The binder covers a largely helical surface of a DUF4326 domain-containing protein, where basic and acidic side chains flank a hydrophobic patch that extends into a loop near the C terminus. The binder is a 112-residue nanobody. Nothing here has been assayed: all structures and effects on binding are a model's predictions.

Target sequence: MNDAPRPVRLRLSRAKGFNLQECARSVNGLPAVNCARPGPFGNPFVIGEKPAWPFTEFTPKRVETAEEAVALFRRALVKRAATNDASIDAIVSLRGKNLACWCAMGEPCHADVLLELANLPICEEVAP

Starting nanobody: EVQLVESGGGLVQAGGSLRLSCVASGIGASLDLMAWYRQPPGNERDWVATIIKDRTRYADSVKGRFTVSRDNAKNTLYLQMNSLEPEDTATYYCWDAENTIWGQGTLVTVSS

Numbering is sequential along each chain, with no antibody scheme applied. Each step makes one substitution in the baseline, the best design so far.

## Step 1: position 95

Predicted binding deteriorates sharply after W to L at position 95, in CDR3. The tryptophan rests against the target's L120, and with leucine the nanobody has no reliable placement. A smaller aliphatic side chain may be unable to replace the broad ring surface. W95 stays.

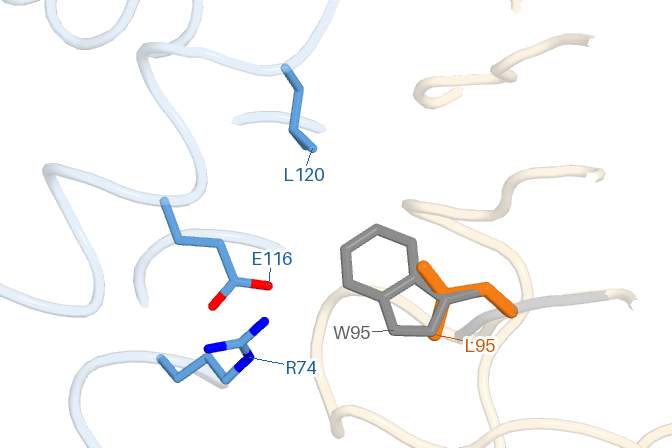
W to L at position 95, laid onto the earlier pose, with the old side chain gray, the new one orange and target R74, E116 and L120 blue. Throughout, dashed lines are the polar contacts of just the one model drawn; the description keeps to bonds found in a majority of the models.

## Step 2: position 30

S to Y at position 30, in CDR1, seems to diminish predicted affinity greatly. Serine only grazes the target's K79, yet the variant finds no convincing binding mode. So slight a contact does not explain the loss, though the ring may be hard to accommodate. S30 stays.

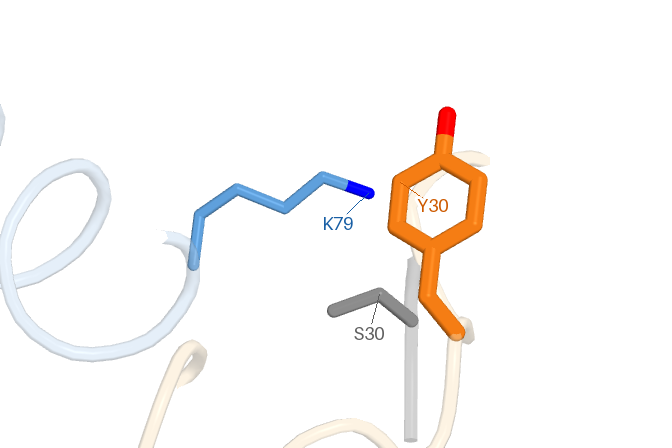
S to Y at position 30, beside target K79.

## Step 3: position 50

Carrying T to H at position 50, in CDR2, the binder is predicted to bind less well than the baseline. Threonine lies against the target's I122, whereas histidine meets L120 instead. The larger polar ring probably fits this hydrophobic loop less comfortably, and T50 is kept.

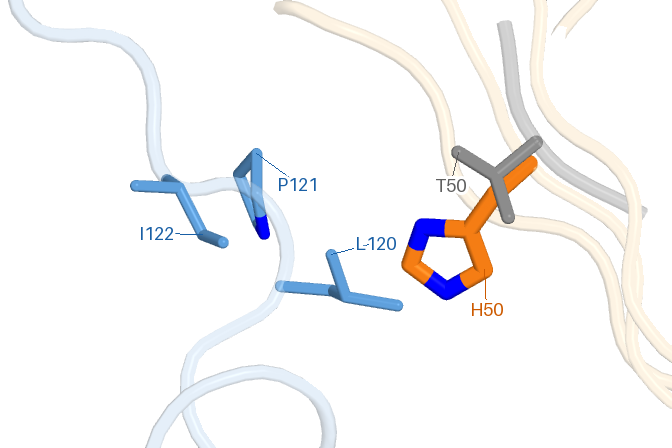
T to H at position 50, with target L120, P121 and I122.

## Step 4: position 55

Modelled binding falls steeply after R to V at position 55, in CDR2. Arginine forms salt bridges with the target's D85 and D89 and leans on I88 and I122. Valine has neither its charge nor its reach, which plausibly explains why no dependable complex emerges. R55 stays.

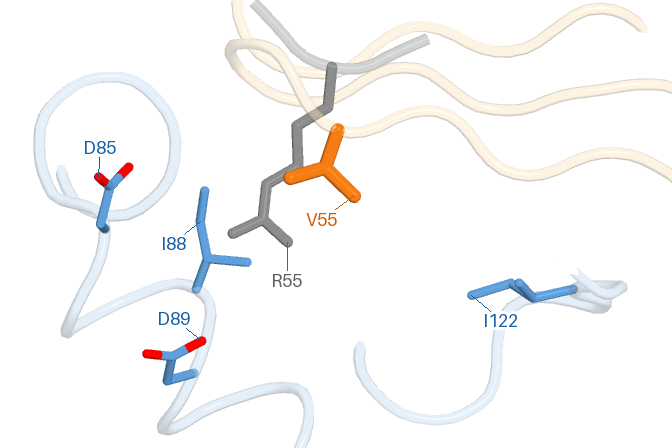
R to V at position 55, with target D85, I88, D89 and I122.

## Step 5: position 33

L to K at position 33, in CDR1, appears to cut computed affinity severely. Leucine sits against the target's V78 and L120, while the lysine variant cannot be placed with confidence. Bringing a charge into this nonpolar patch is likely to be costly. L33 is kept.

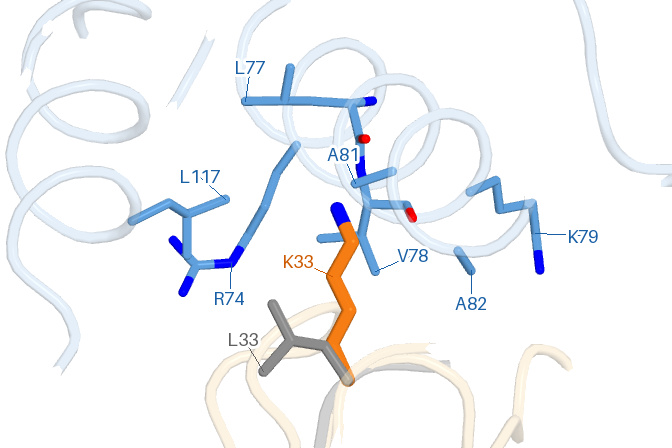
L to K at position 33, laid onto the earlier pose, with target R74, L77, V78, K79, A81, A82 and L117.

## Step 6: position 33

With L to F at position 33, the binder is strongly impaired in predicted binding. Leucine's contacts with target V78 and L120 give way to an uncertain pose. Phenylalanine is also hydrophobic, so size or shape seems to matter as well as polarity. The baseline stands.

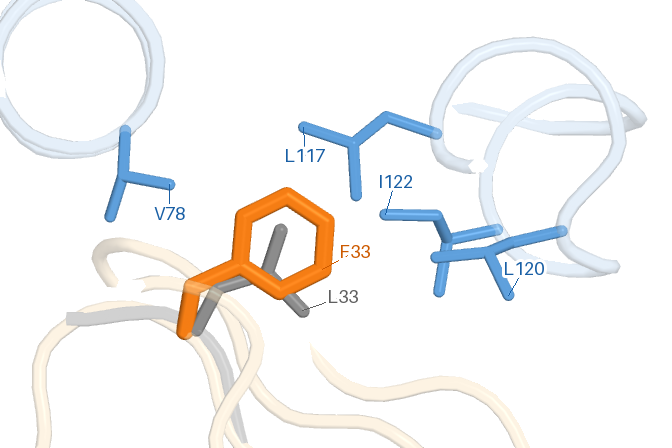
L to F at position 33, with target V78, L117, L120 and I122.

## Step 7: position 57

Predicted binding improves after R to N at position 57, in CDR2. Arginine contacts the target's I122 and hydrogen-bonds to the backbone of E124, while asparagine only brushes P121 and I122. The binder's E98 also loses its salt bridge to target R75. These contacts do not explain the gain, although a shorter side chain may sit more easily beside the loop. N57 joins the baseline.

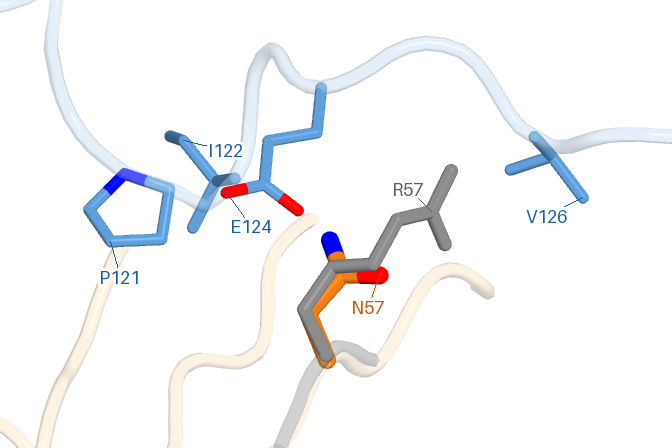
R to N at position 57, with target P121, I122, E124 and V126.

## Step 8: position 53

K to Y at position 53, in CDR2, seems to weaken modelled affinity drastically. Lysine runs along the target's A82, T83, N84, D85 and I88, pairing its charge with D85. Tyrosine yields no trustworthy pose, suggesting that this stretch suits a flexible, positive side chain. K53 stays.

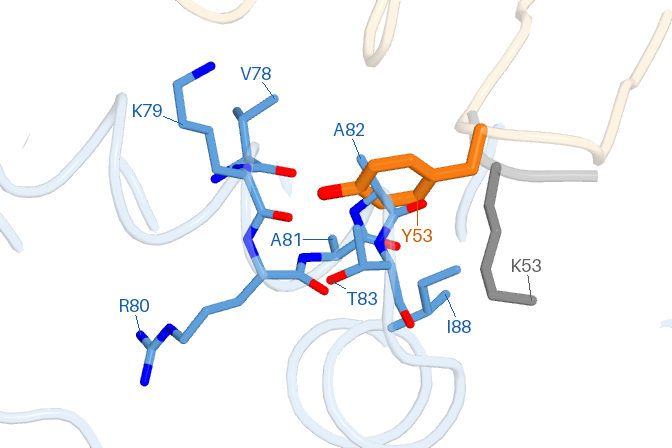
K to Y at position 53, laid onto the earlier pose, with target V78, K79, R80, A81, A82, T83 and I88.

## Step 9: position 28

Carrying G to V at position 28, in CDR1, the binder is expected to bind more weakly. Glycine skims the target's F58, and valine makes no lasting contact. Binder E98 regains its bridge to target R75, but binder K53 and T100 stop packing against target N84 and R74, respectively. Valine may restrict a loop shape that glycine allows. G28 stays.

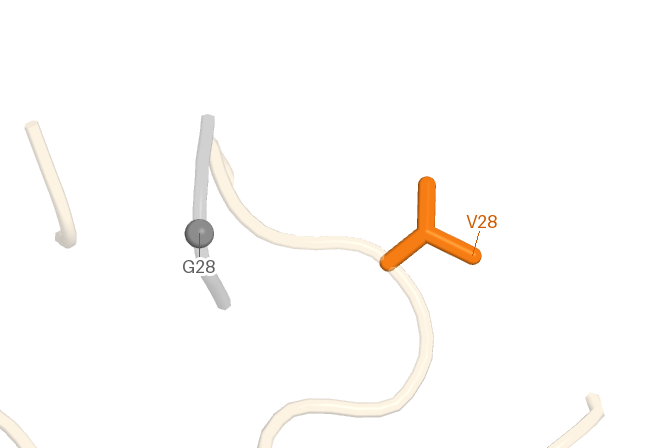
G to V at position 28, with the old binder laid onto the new pose and no target residue near enough to draw.

## Step 10: position 32

Computed binding deteriorates markedly after D to W at position 32, in CDR1. Aspartate forms a salt bridge with the target's K79 and touches A82; the variant has no well-defined binding mode. Lost charge pairing and added bulk could both contribute. D32 is kept.

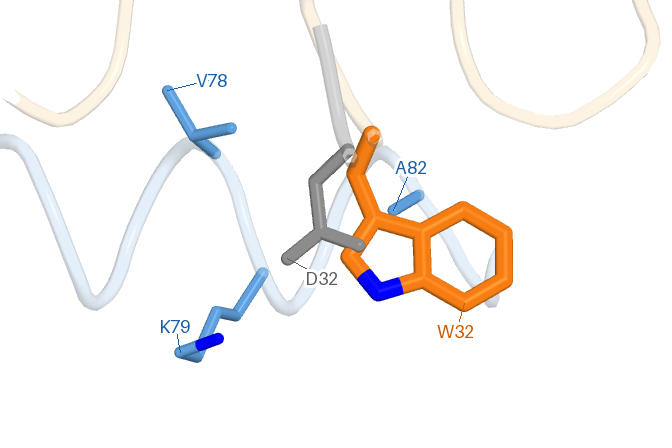
D to W at position 32, laid onto the earlier pose, with target V78, K79 and A82.

## Step 11: position 95

W to F at position 95 seems to diminish predicted affinity. Phenylalanine gives up the target's L120 and scarcely reaches E116. Binder Y37, T50 and N57 gain contacts with target L120, the P121 backbone and C123, respectively, while binder T100 loses target R74. The penalty is milder than with leucine, suggesting that a smaller aromatic ring only partly replaces tryptophan. W95 stays.

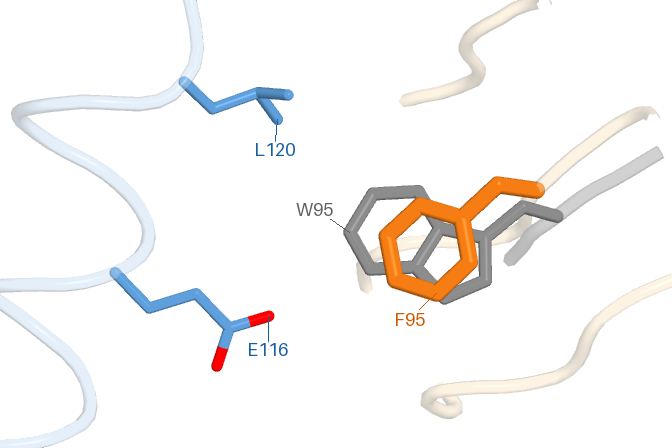
W to F at position 95, with target E116 and L120.

## Step 12: position 98

With E to N at position 98, in CDR3, the binder falls far below the baseline in modelled binding. Glutamate spans the target's R75, V78 and K79, forming a salt bridge with K79. Asparagine keeps only V78, which binder L33 no longer touches. This basic patch appears to favor both length and negative charge. E98 stays.

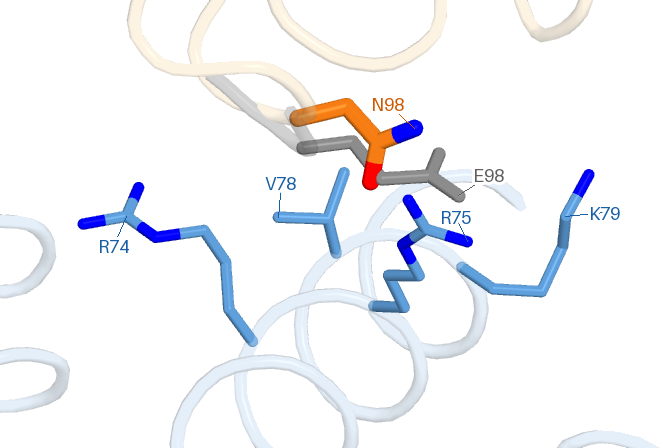
E to N at position 98, with target R74, R75, V78 and K79.

## Step 13: position 33

Predicted binding drops heavily after L to I at position 33. Leucine contacts the target's V78 in this baseline, and its isomer leaves the complex poorly determined. Because size and hydrophobicity hardly change, branching closer to the backbone is the likely problem. L33 is retained.

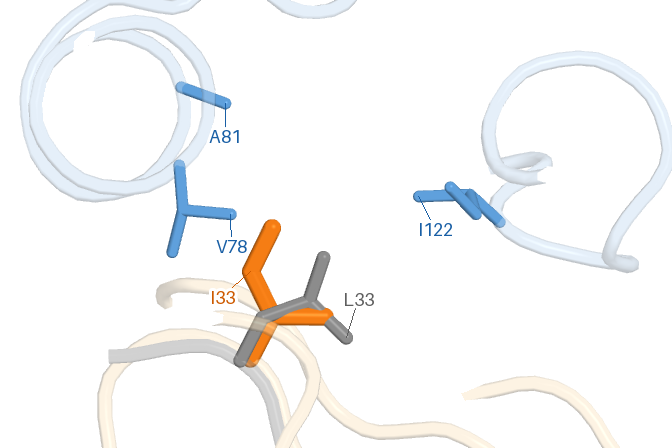
L to I at position 33, with target V78, A81 and I122.

## Step 14: position 99

N to Y at position 99, in CDR3, seems to enhance computed affinity. Tyrosine hydrogen-bonds to the target's R75, as asparagine does, and also lies against it. Binder E98 recovers its salt bridge to that arginine, and binder T100 trades packing for a hydrogen bond with target R74. The ring may steady R75 among its polar partners. Y99 joins the baseline.

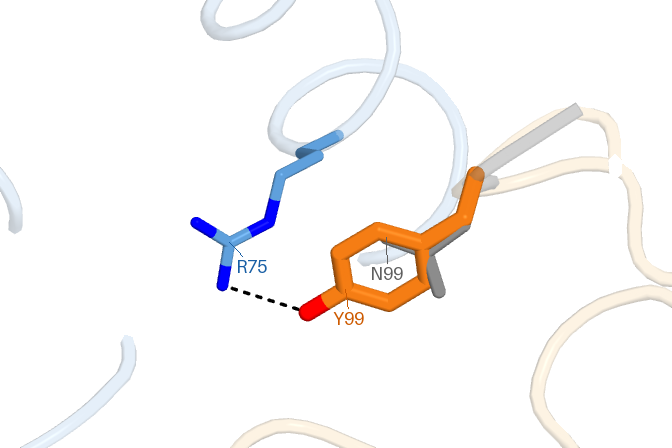
N to Y at position 99, beside target R75.

## Step 15: position 32

Carrying D to Y at position 32, the binder is impaired in predicted binding. Tyrosine touches the target's K79 and A82 but cannot reproduce the salt bridge to K79, and binder L33 loses target V78. As with tryptophan, aromatic surface seems a poor exchange for a compact acid. D32 stays.

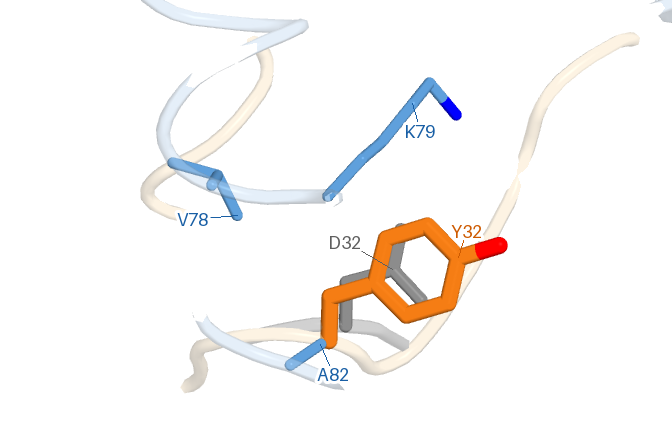
D to Y at position 32, with target V78, K79 and A82.

## Step 16: position 97

Modelled binding deteriorates after A to V at position 97, in CDR3. The backbone hydrogen bond to the target's R74 survives, and valine adds a contact with L117. However, binder W95 loses target L120, and binder T100 reverts from hydrogen bonding to packing with R74. The extra bulk may displace more useful contacts, so A97 is kept.

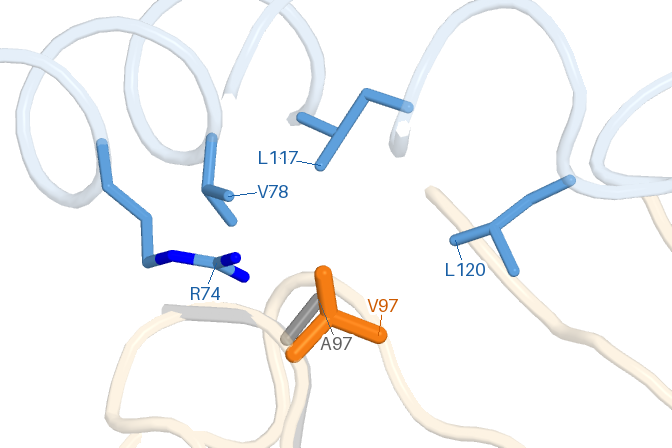
A to V at position 97, with target R74, V78, L117 and L120.

## The resulting design

The best design combines R to N at position 57 with N to Y at position 99. It is predicted to bind far better than the starting nanobody, with moderate confidence in the interface. In this complex, binder N57 hydrogen-bonds to the backbone of target P121.

Final nanobody: EVQLVESGGGLVQAGGSLRLSCVASGIGASLDLMAWYRQPPGNERDWVATIIKDRTNYADSVKGRFTVSRDNAKNTLYLQMNSLEPEDTATYYCWDAEYTIWGQGTLVTVSS

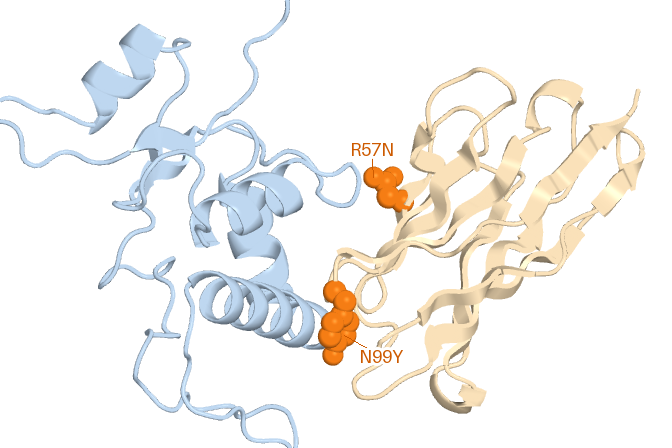
The whole final complex, with the target pale blue, the binder pale orange and the side chains that differ from the start as orange spheres.

## What this target wants

The predictions favor complementary charges on both sides of the site: binder D32 and E98 facing the target's basic patch at R75 and K79, and binder K53 and R55 facing its acidic patch at D85 and D89. Every neutral replacement tried at these positions lowers predicted binding.

On the hydrophobic surface, they favor particular shapes: leucine at binder position 33 against target V78, tryptophan at 95 against L120, and threonine at 50 against I122. Nearby, they prefer tyrosine at binder position 99, which both covers and hydrogen-bonds to target R75, and asparagine over arginine at 57, for less certain reasons.

The predictions argue against added bulk at binder G28, S30 and A97, and against assuming that a conservative substitution at L33 or W95 is safe. A new contact is best judged together with what its neighbors lose.